Editing an antibody Fv against an EthD family reductase

The target was an EthD family reductase from Alphaproteobacteria, or possibly one domain of it. The site lay mostly on its helices, with a few strand and loop residues, and mixed hydrophobic side chains with charged ones.

Target sequence: MARMVIIYRKPADVEAFERHYFETHVPLVRKIPGFRKYEISRGPVAVLAGSPDVHLVATVYFDDFEAMKRGFASPEGQAAGADRRIYAPDDSGVQIFAFDDHAV

Starting antibody Fv: VH: EVQLVQSGAEVKKPGSSVKVSCKASGYTFYSSSLSWVRQAPGQGLEWMGVIIIFFDAPNYAQKFQGRVTITADESTSTAYMELSSLRSEDTAVYYCARDATWGGPIFDYWGQGTLVTVSS VL: NFMLTQPHSVSESPGKTVTISCTRSSGDDYVVLFQWYQQRPGSAPTTVIYENKKRPSGVPDRFSGSIDSSSNSASLTISGLKTEDEADYYCQSTGLLPTDVVFGGGTKLTVL

The two are predicted to dock like this:
């Protein structure tokens, strides 16, 4: 299984971020073909070490990297990626990771 | 140091195709997007399209849809732009440009440009 | 689809300040980001301002960017003009879709 993990730092306008994220961005992500699960952090995020403020952590799951690439290459995937610039326009305010699960 | 090194100048006949390469170095190739921008003699900049390399996801300006193909080869850190059905108005300098931001077209590094001349 | 309108040319004397405008033909409900590129004759463009007012490393602080949401516009301001600033300057912006990348027509800056 593969995932994309998105870490949002605290936005300048939390209310505007939350409104757009849940009303617009979440529905767009749910249209991406091939996604299996979409989870977000609930309430404040405790930072136990490392970088300061984190506002929201989102995880989107796919069967594998190829499913993730097909999903994000689609028109729906591209629309979701472009929508992020609206509610999180500052690149220093977001980190995006993509990886496969590795059995240990 | 980030570098984008493009293939050399080309002279083409109308109706043919051209394929320009852009070899990237000094950064992680898949973590960025690469756009193609052209400039006709004495004219401004015109965006042609982009490839989001990690997703192998090209997008094209509507004007070029159907004539342009943008690809990338991760094993050689090289992007390609192919323009088909060439006309004299396609004579321009073609630039590749790196977008350092995932999902946004903010070009931080540019290739040196490739002159493509279309003449009979 | 939208357009970015710039003046065709501007001129000013060395040591003075110049401002180049960029007006977007339509407003949207979302945050609009503007970039500015400098192109000297015979050279590839280089970035002087990104994300409205940020300077890349190596760009002098006499280059500054600003926006005016009420007029749907951006401005590049160059203070302490030097003859090496003589170039073409392009603004650039984007819409919601990745296919909505637009450049302005360019402004020729002459330093006299």
């Amino acid at each position: 299984m593969a995932r994309m993990v998105i870490i949002y730092r605290k936005p300048a306008d939390v209310e505007a971020f939350e409104r757009h994220y849940f009303e617009t961005h979440v529905p767009l992500v749910r249209k991406i073909p091939g996604f299996r699960k979409y989870e977000i952090s609930r309430g404040p995020v405790a930072v136990l070490a490392g970088s300061p403020d984190v506002h929201l952590v989102a995880t989107v799951y796919f069967d594998d990297f190829e499913a993730m690439k097909r999903g994000f290459a689609s028109p729906e995937g591209q629309a979701a990626g472009a929508d992020r610039r609206i509610y999180a326009p500052d690149d220093s305010g977001v980190q995006i990771f993509a990886f496969d699960d590795h059995a240990v | 140091e980030v570098q984008l090194v493009q293939s050399g100048a080309e002279v083409k006949k109308p109706g043919s195709s051209v394929k320009v390469s852009c070899k990237a170095s000094g950064y992680t190739f898949y973590s960025s997007s690469l756009s193609w921008v052209r400039q006709a003699p004495g004219q401004g900049l015109e965006w042609m399209g982009v490839i989001i390399i990690f997703f192998d996801a090209p997008n094209y300006a509507q004007k070029f849809q159907g004539r342009v193909t943008i690809t990338a080869d991760e094993s050689t850190s090289t992007a390609y732009m192919e323009l088909s059905s060439l006309r004299s108005e396609d004579t321009a300098v073609y630039y590749c440009a790196r977008d350092a931001t995932w999902g946004g077209p903010i070009f931080d590094y540019w290739g040196q440009g490739t002159l493509v001349t279309v003449s009979s | 689809n939208f357009m970015l309108t710039q003046p065709h040319s501007v001129s000013e004397s060395p040591g003075k300040t110049v401002t180049i405008s960029c007006t977007r033909s339509s407003g949207d409900d979302y945050v609009v980001l503007f970039q500015w590129y400098q192109q000297r004759p015979g050279s590839a463009p280089t970035t002087v301002i990104y994300e409205n007012k940020k300077r890349p490393s190596g760009v002098p602080d006499r280059f500054s960017g600003s926006i005016d949401s009420s007029s749907n516009s951006a401005s590049l301001t160059i203070s302490g003009l030097k003859t090496e600033d003589e170039a073409d300057y392009y603004c650039q912006s984007t819409g919601l879709l990745p296919t909505d990348v637009v450049f302005g027509g360019g402004t020729k800056l002459t330093v006299l």

All structures and binding effects here came from computation, not measurement. Antibody residues are marked heavy or light and numbered sequentially along each chain; unmarked residues belong to the target.

At the start, heavy F54 and heavy F55 in CDR-H2 together covered M4, F65, K69, F72 and A98, while heavy W102 in CDR-H3 lay against G81 and I96. The light chain met Q78 and I86, and light K54 formed a salt bridge with D90.

1. Heavy W102H ranked lower than the starting design. The tryptophan had rested on G81 and I96, whereas the histidine variant could not be placed reliably on the target. A smaller, more polar ring probably could not cover the same nonpolar surface.

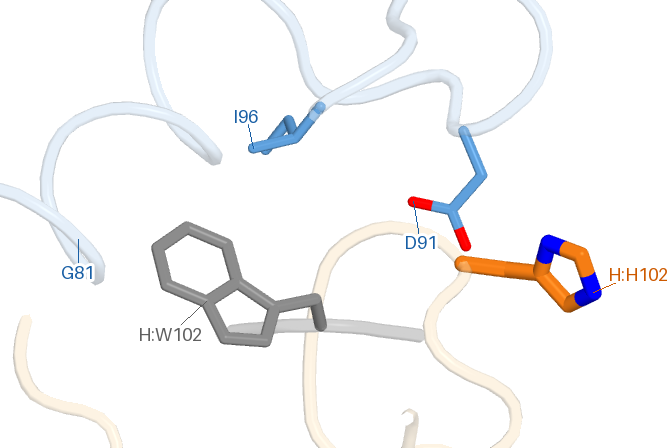
Heavy W102H is overlaid on the earlier pose near G81, D91 and I96, with the old side chain gray, the new one orange and target residues blue. In every panel, a dashed line is a polar contact in that particular model; the text counts only contacts that most of the models share.

2. Heavy G104E, in CDR-H3, reduced predicted binding. The glycine had only grazed R85, and although glutamate could in principle pair with that arginine, no dependable pose emerged. The loop may have needed glycine's small size or flexibility.

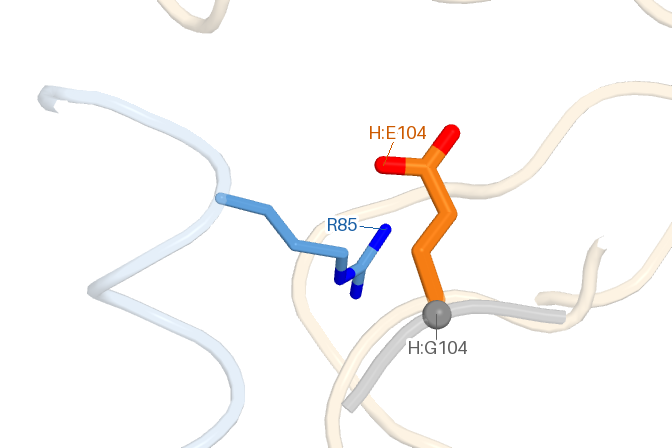
Heavy G104E is overlaid on the earlier pose beside R85.

3. Heavy S31T left predicted binding unchanged. Neither serine nor threonine held a contact from this CDR-H1 position. The salt bridge between light K54 and D90 disappeared, which suggested that it had contributed little.

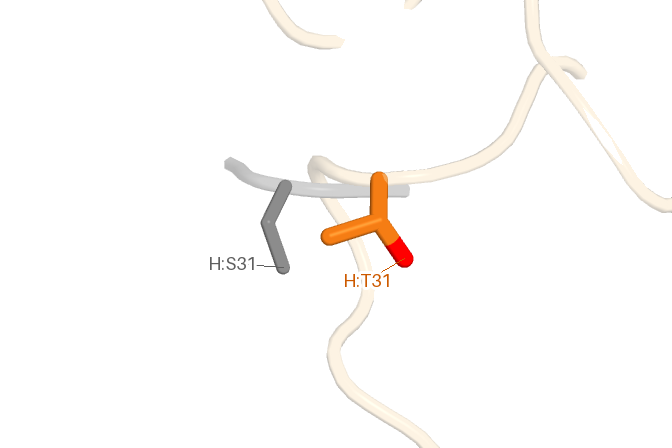
Heavy S31T is shown with no target residue close enough to draw.

4. Heavy P105D/light L33D/light L96P was a poorer predicted binder. Of the original residues, only light L96 in CDR-L3 had a steady contact, with I86, and the variant's pose was uncertain. Losing that leucine or adding negative charges could each have hurt, but the effects were not separable. The starting design remained the running best.

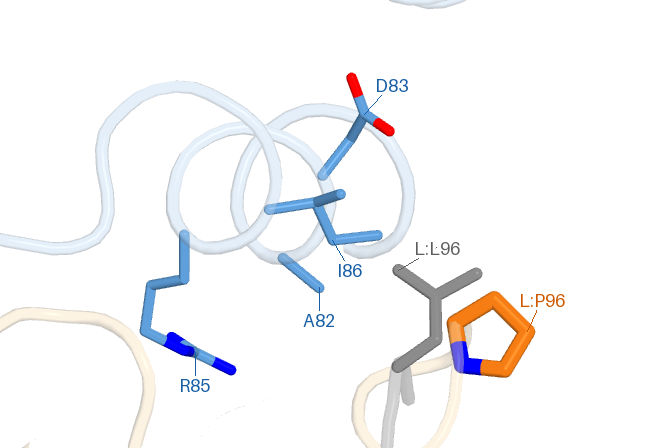
Light L96P is shown with A82, D83, R85 and I86.

5. Heavy I52Q/heavy P105L/light V31K ranked higher and became the running best. Heavy Q52 lay against Q78 and hydrogen-bonded to it, where isoleucine had made no lasting contact. Heavy L105 newly brushed A82, light K31 grazed I86 as valine had, and the light K54 bridge to D90 was lost. Pairing two glutamine amides was a plausible benefit, but no edit could be credited alone.

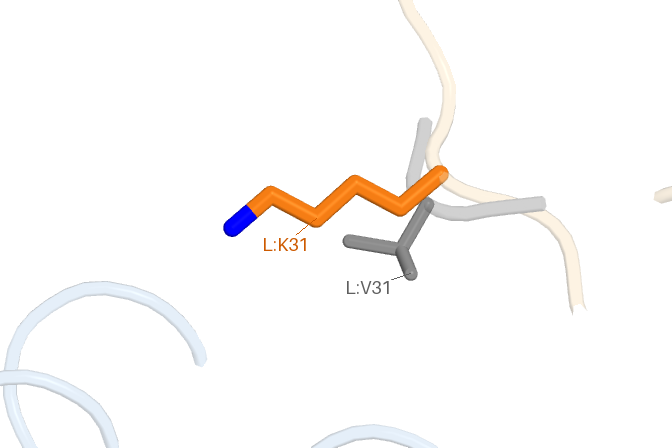
Light V31K is shown with the old binder overlaid on the new pose and no target residue close enough to draw.

6. Heavy A57V/heavy D99S/heavy T101G ranked level with the running best and was not kept. Heavy V57 retained alanine's contact with A73 and also reached Q78. Heavy position 99 had no steady partner before or after, while heavy G101 gave up faint contacts with R84, R85 and D91. The pose shifted, and any gains and losses may have cancelled.

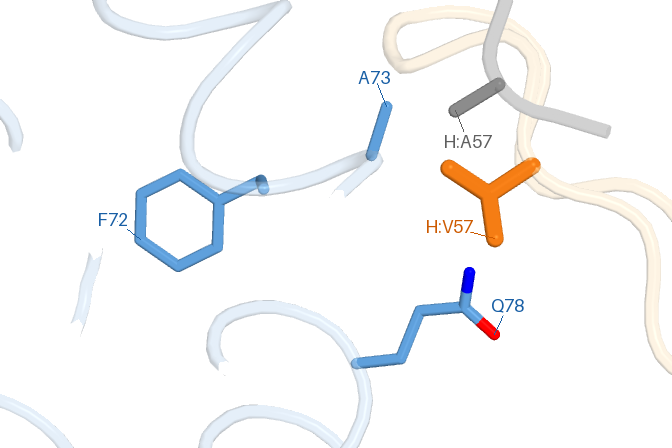
Heavy A57V is shown with F72, A73 and Q78.

7. With heavy T101P, predicted binding was essentially unchanged. Of threonine's glancing contacts, proline kept only R84, and heavy W102 gained contact with M4. Together with round 6, this suggested that the threonine did little in this version of the interface. It stayed in place.

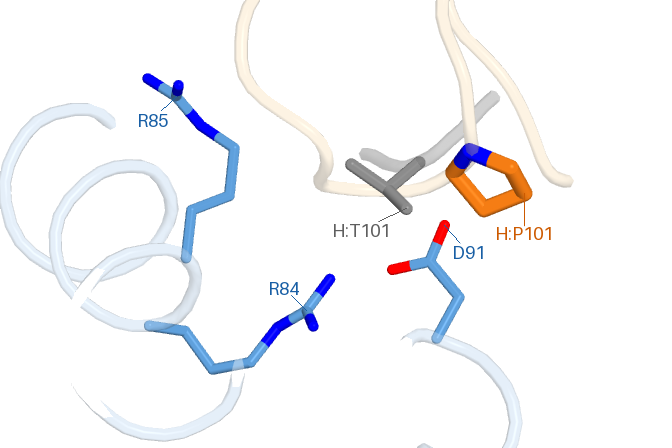
Heavy T101P is shown with R84, R85 and D91.

8. Light Y30N greatly improved predicted binding and was carried forward. The CDR-L1 tyrosine had leaned on I86, yet asparagine made no steady contact. The gains appeared in CDR-H3, where heavy T101 settled against D90 with a hydrogen bond and heavy W102 reached M4. Removing the bulky ring may have let the heavy chain seat more closely.

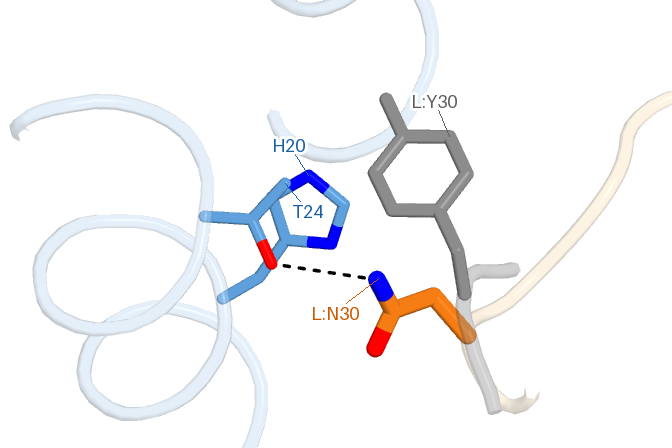
Light Y30N is shown near H20 and T24, with the old binder overlaid on the new pose.

9. Heavy D56Y was computed to be strongly unfavorable. Neither residue at this CDR-H2 position engaged the target, but the pose moved. Heavy D99 lost a salt bridge it had by then formed with R85, and heavy T101 traded its hold on D90 for contact with D91. The damage seemed indirect, perhaps arising from the added bulk or the missing charge.

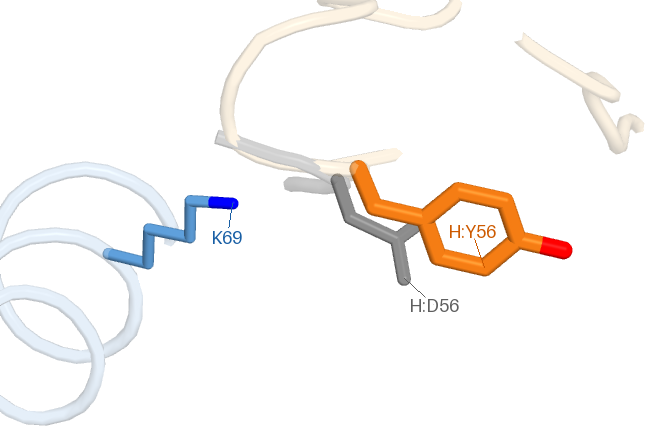
Heavy D56Y is shown with K69.

10. Light T99L, in CDR-L3, gave a better predicted binder and the new running best. Threonine had sat against Q78, whereas leucine only skimmed Q78 and A82. Meanwhile, heavy G103 gained a backbone-to-backbone hydrogen bond with A82. As in round 8, a light chain edit may have helped by adjusting how CDR-H3 met the target.

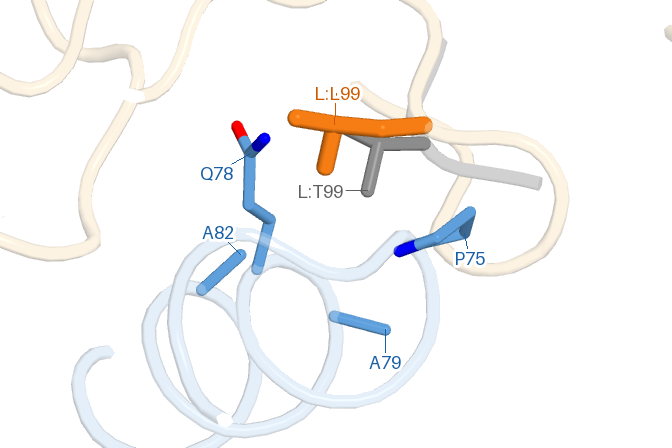
Light T99L is shown with P75, Q78, A79 and A82.

11. Light L33Q was computed to be neutral and was not adopted. The CDR-L1 leucine now lay against R85 and I86, and glutamine kept only I86. New contacts from heavy N59 to Q78 and from light L97 to L28 may have made up the difference.

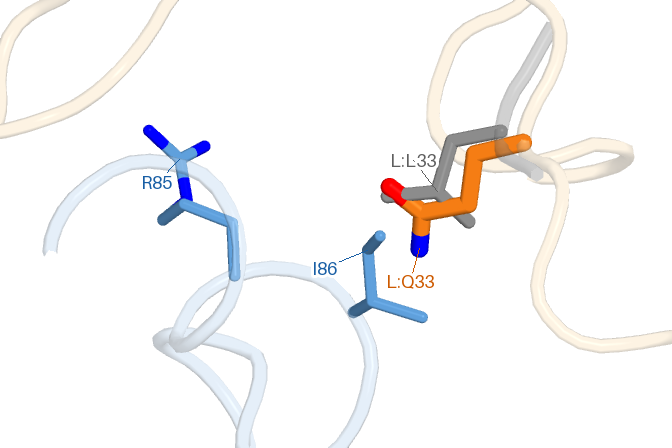
Light L33Q is shown with R85 and I86.

12. The light L97P variant was expected to be a weaker binder. Leucine had covered A79 from CDR-L3, while proline found no partner, although heavy I106 picked up R85. The likely cost was the lost hydrophobic contact, or proline's constraint on the loop backbone.

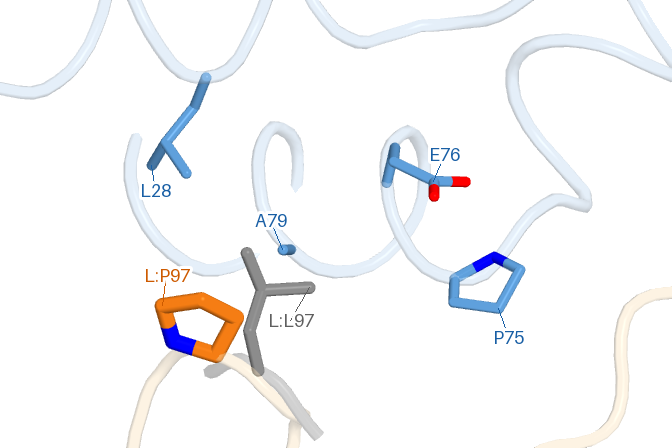
Light L97P is shown with L28, P75, E76 and A79.

13. Heavy D99L/heavy A100K/heavy W102Q ranked far lower. Heavy D99 had paired with R85, and heavy W102 had nestled among M4, F72, G81 and I96, with a backbone hydrogen bond to R84. Their replacements kept none of this, and heavy position 100 had no steady contact either way. The pose shifted, and the hydrogen bonds to D90 and A82 vanished too. Losing the ring and the salt bridge probably mattered, though their shares were unknown.

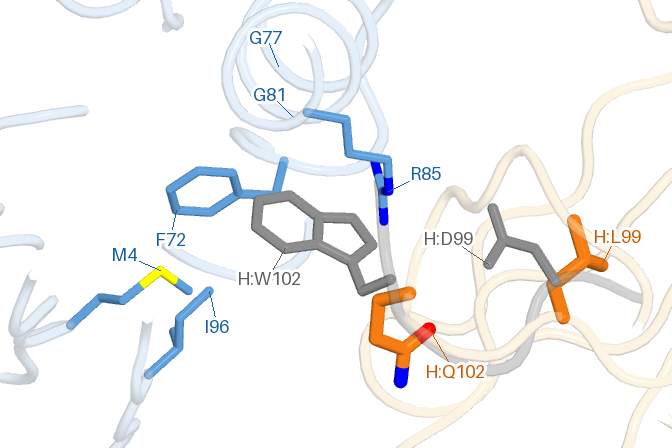
Heavy W102Q and heavy D99L are shown with M4, F72, G77, G81, R85 and I96.

14. Light P56F made no appreciable difference to predicted binding and was left out. Neither residue engaged the target from this part of CDR-L2, so the new aromatic ring apparently had nothing to rest on.

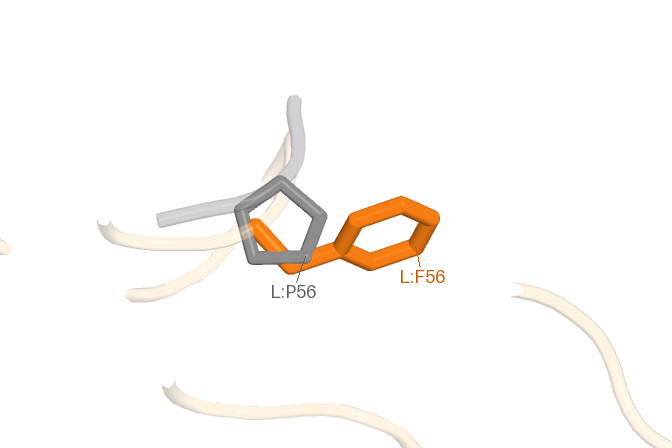
Light P56F is shown with no target residue close enough to draw.

15. Heavy P58Y, in CDR-H2, ranked about the same as the running best and was not kept. A faint contact with Q78 became a backbone hydrogen bond, and light L97 reached E76. However, heavy W102 lost I96, which may have offset those gains.

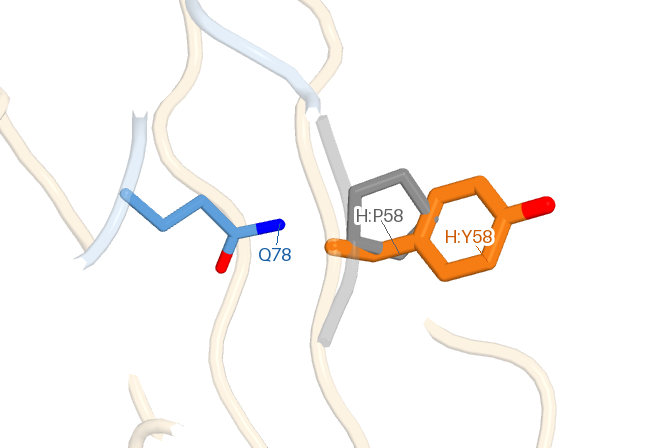
Heavy P58Y is shown with Q78.

The best design overall came from round 10 and carried heavy I52Q/heavy P105L/light Y30N/light V31K/light T99L. It ranked far higher than the start, and its interface was predicted with confidence.

Final sequences: VH: EVQLVQSGAEVKKPGSSVKVSCKASGYTFYSSSLSWVRQAPGQGLEWMGVIQIFFDAPNYAQKFQGRVTITADESTSTAYMELSSLRSEDTAVYYCARDATWGGLIFDYWGQGTLVTVSS VL: NFMLTQPHSVSESPGKTVTISCTRSSGDDNKVLFQWYQQRPGSAPTTVIYENKKRPSGVPDRFSGSIDSSSNSASLTISGLKTEDEADYYCQSTGLLPLDVVFGGGTKLTVL

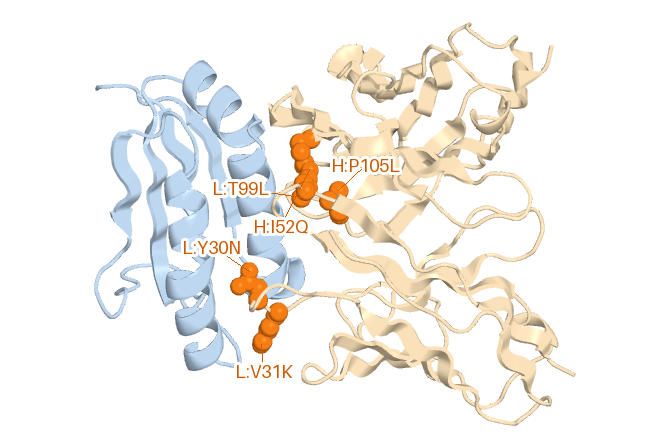
The final complex is shown with the target pale blue, the binder pale orange and side chains that differ from the start as orange spheres.

Against this target, the predictions favored a large aromatic side chain at heavy 102, where tryptophan spanned M4, F72, G81 and I96. Heavy F54 and heavy F55 covered neighboring hydrophobic surface, though neither was ever edited. Polar contacts completed the CDR-H3 grip: an acid at heavy 99 for R85, threonine at heavy 101 for D90, and the heavy G103 backbone for A82.

On the light chain, the favored design had leucine at light 96 against A82 and D83, and at light 97 against A79. Light 33 accepted leucine or glutamine beside I86, while the unedited light E51 and light K54 paired with R85 and D91. The predictions preferred asparagine over tyrosine at light 30 and leucine over threonine at light 99, both of which gave up direct contact as CDR-H3 gained it. They argued against smaller polar residues at heavy 102, glutamate in place of heavy G104, tyrosine at heavy 56, and proline at light 97 or, less certainly, light 96.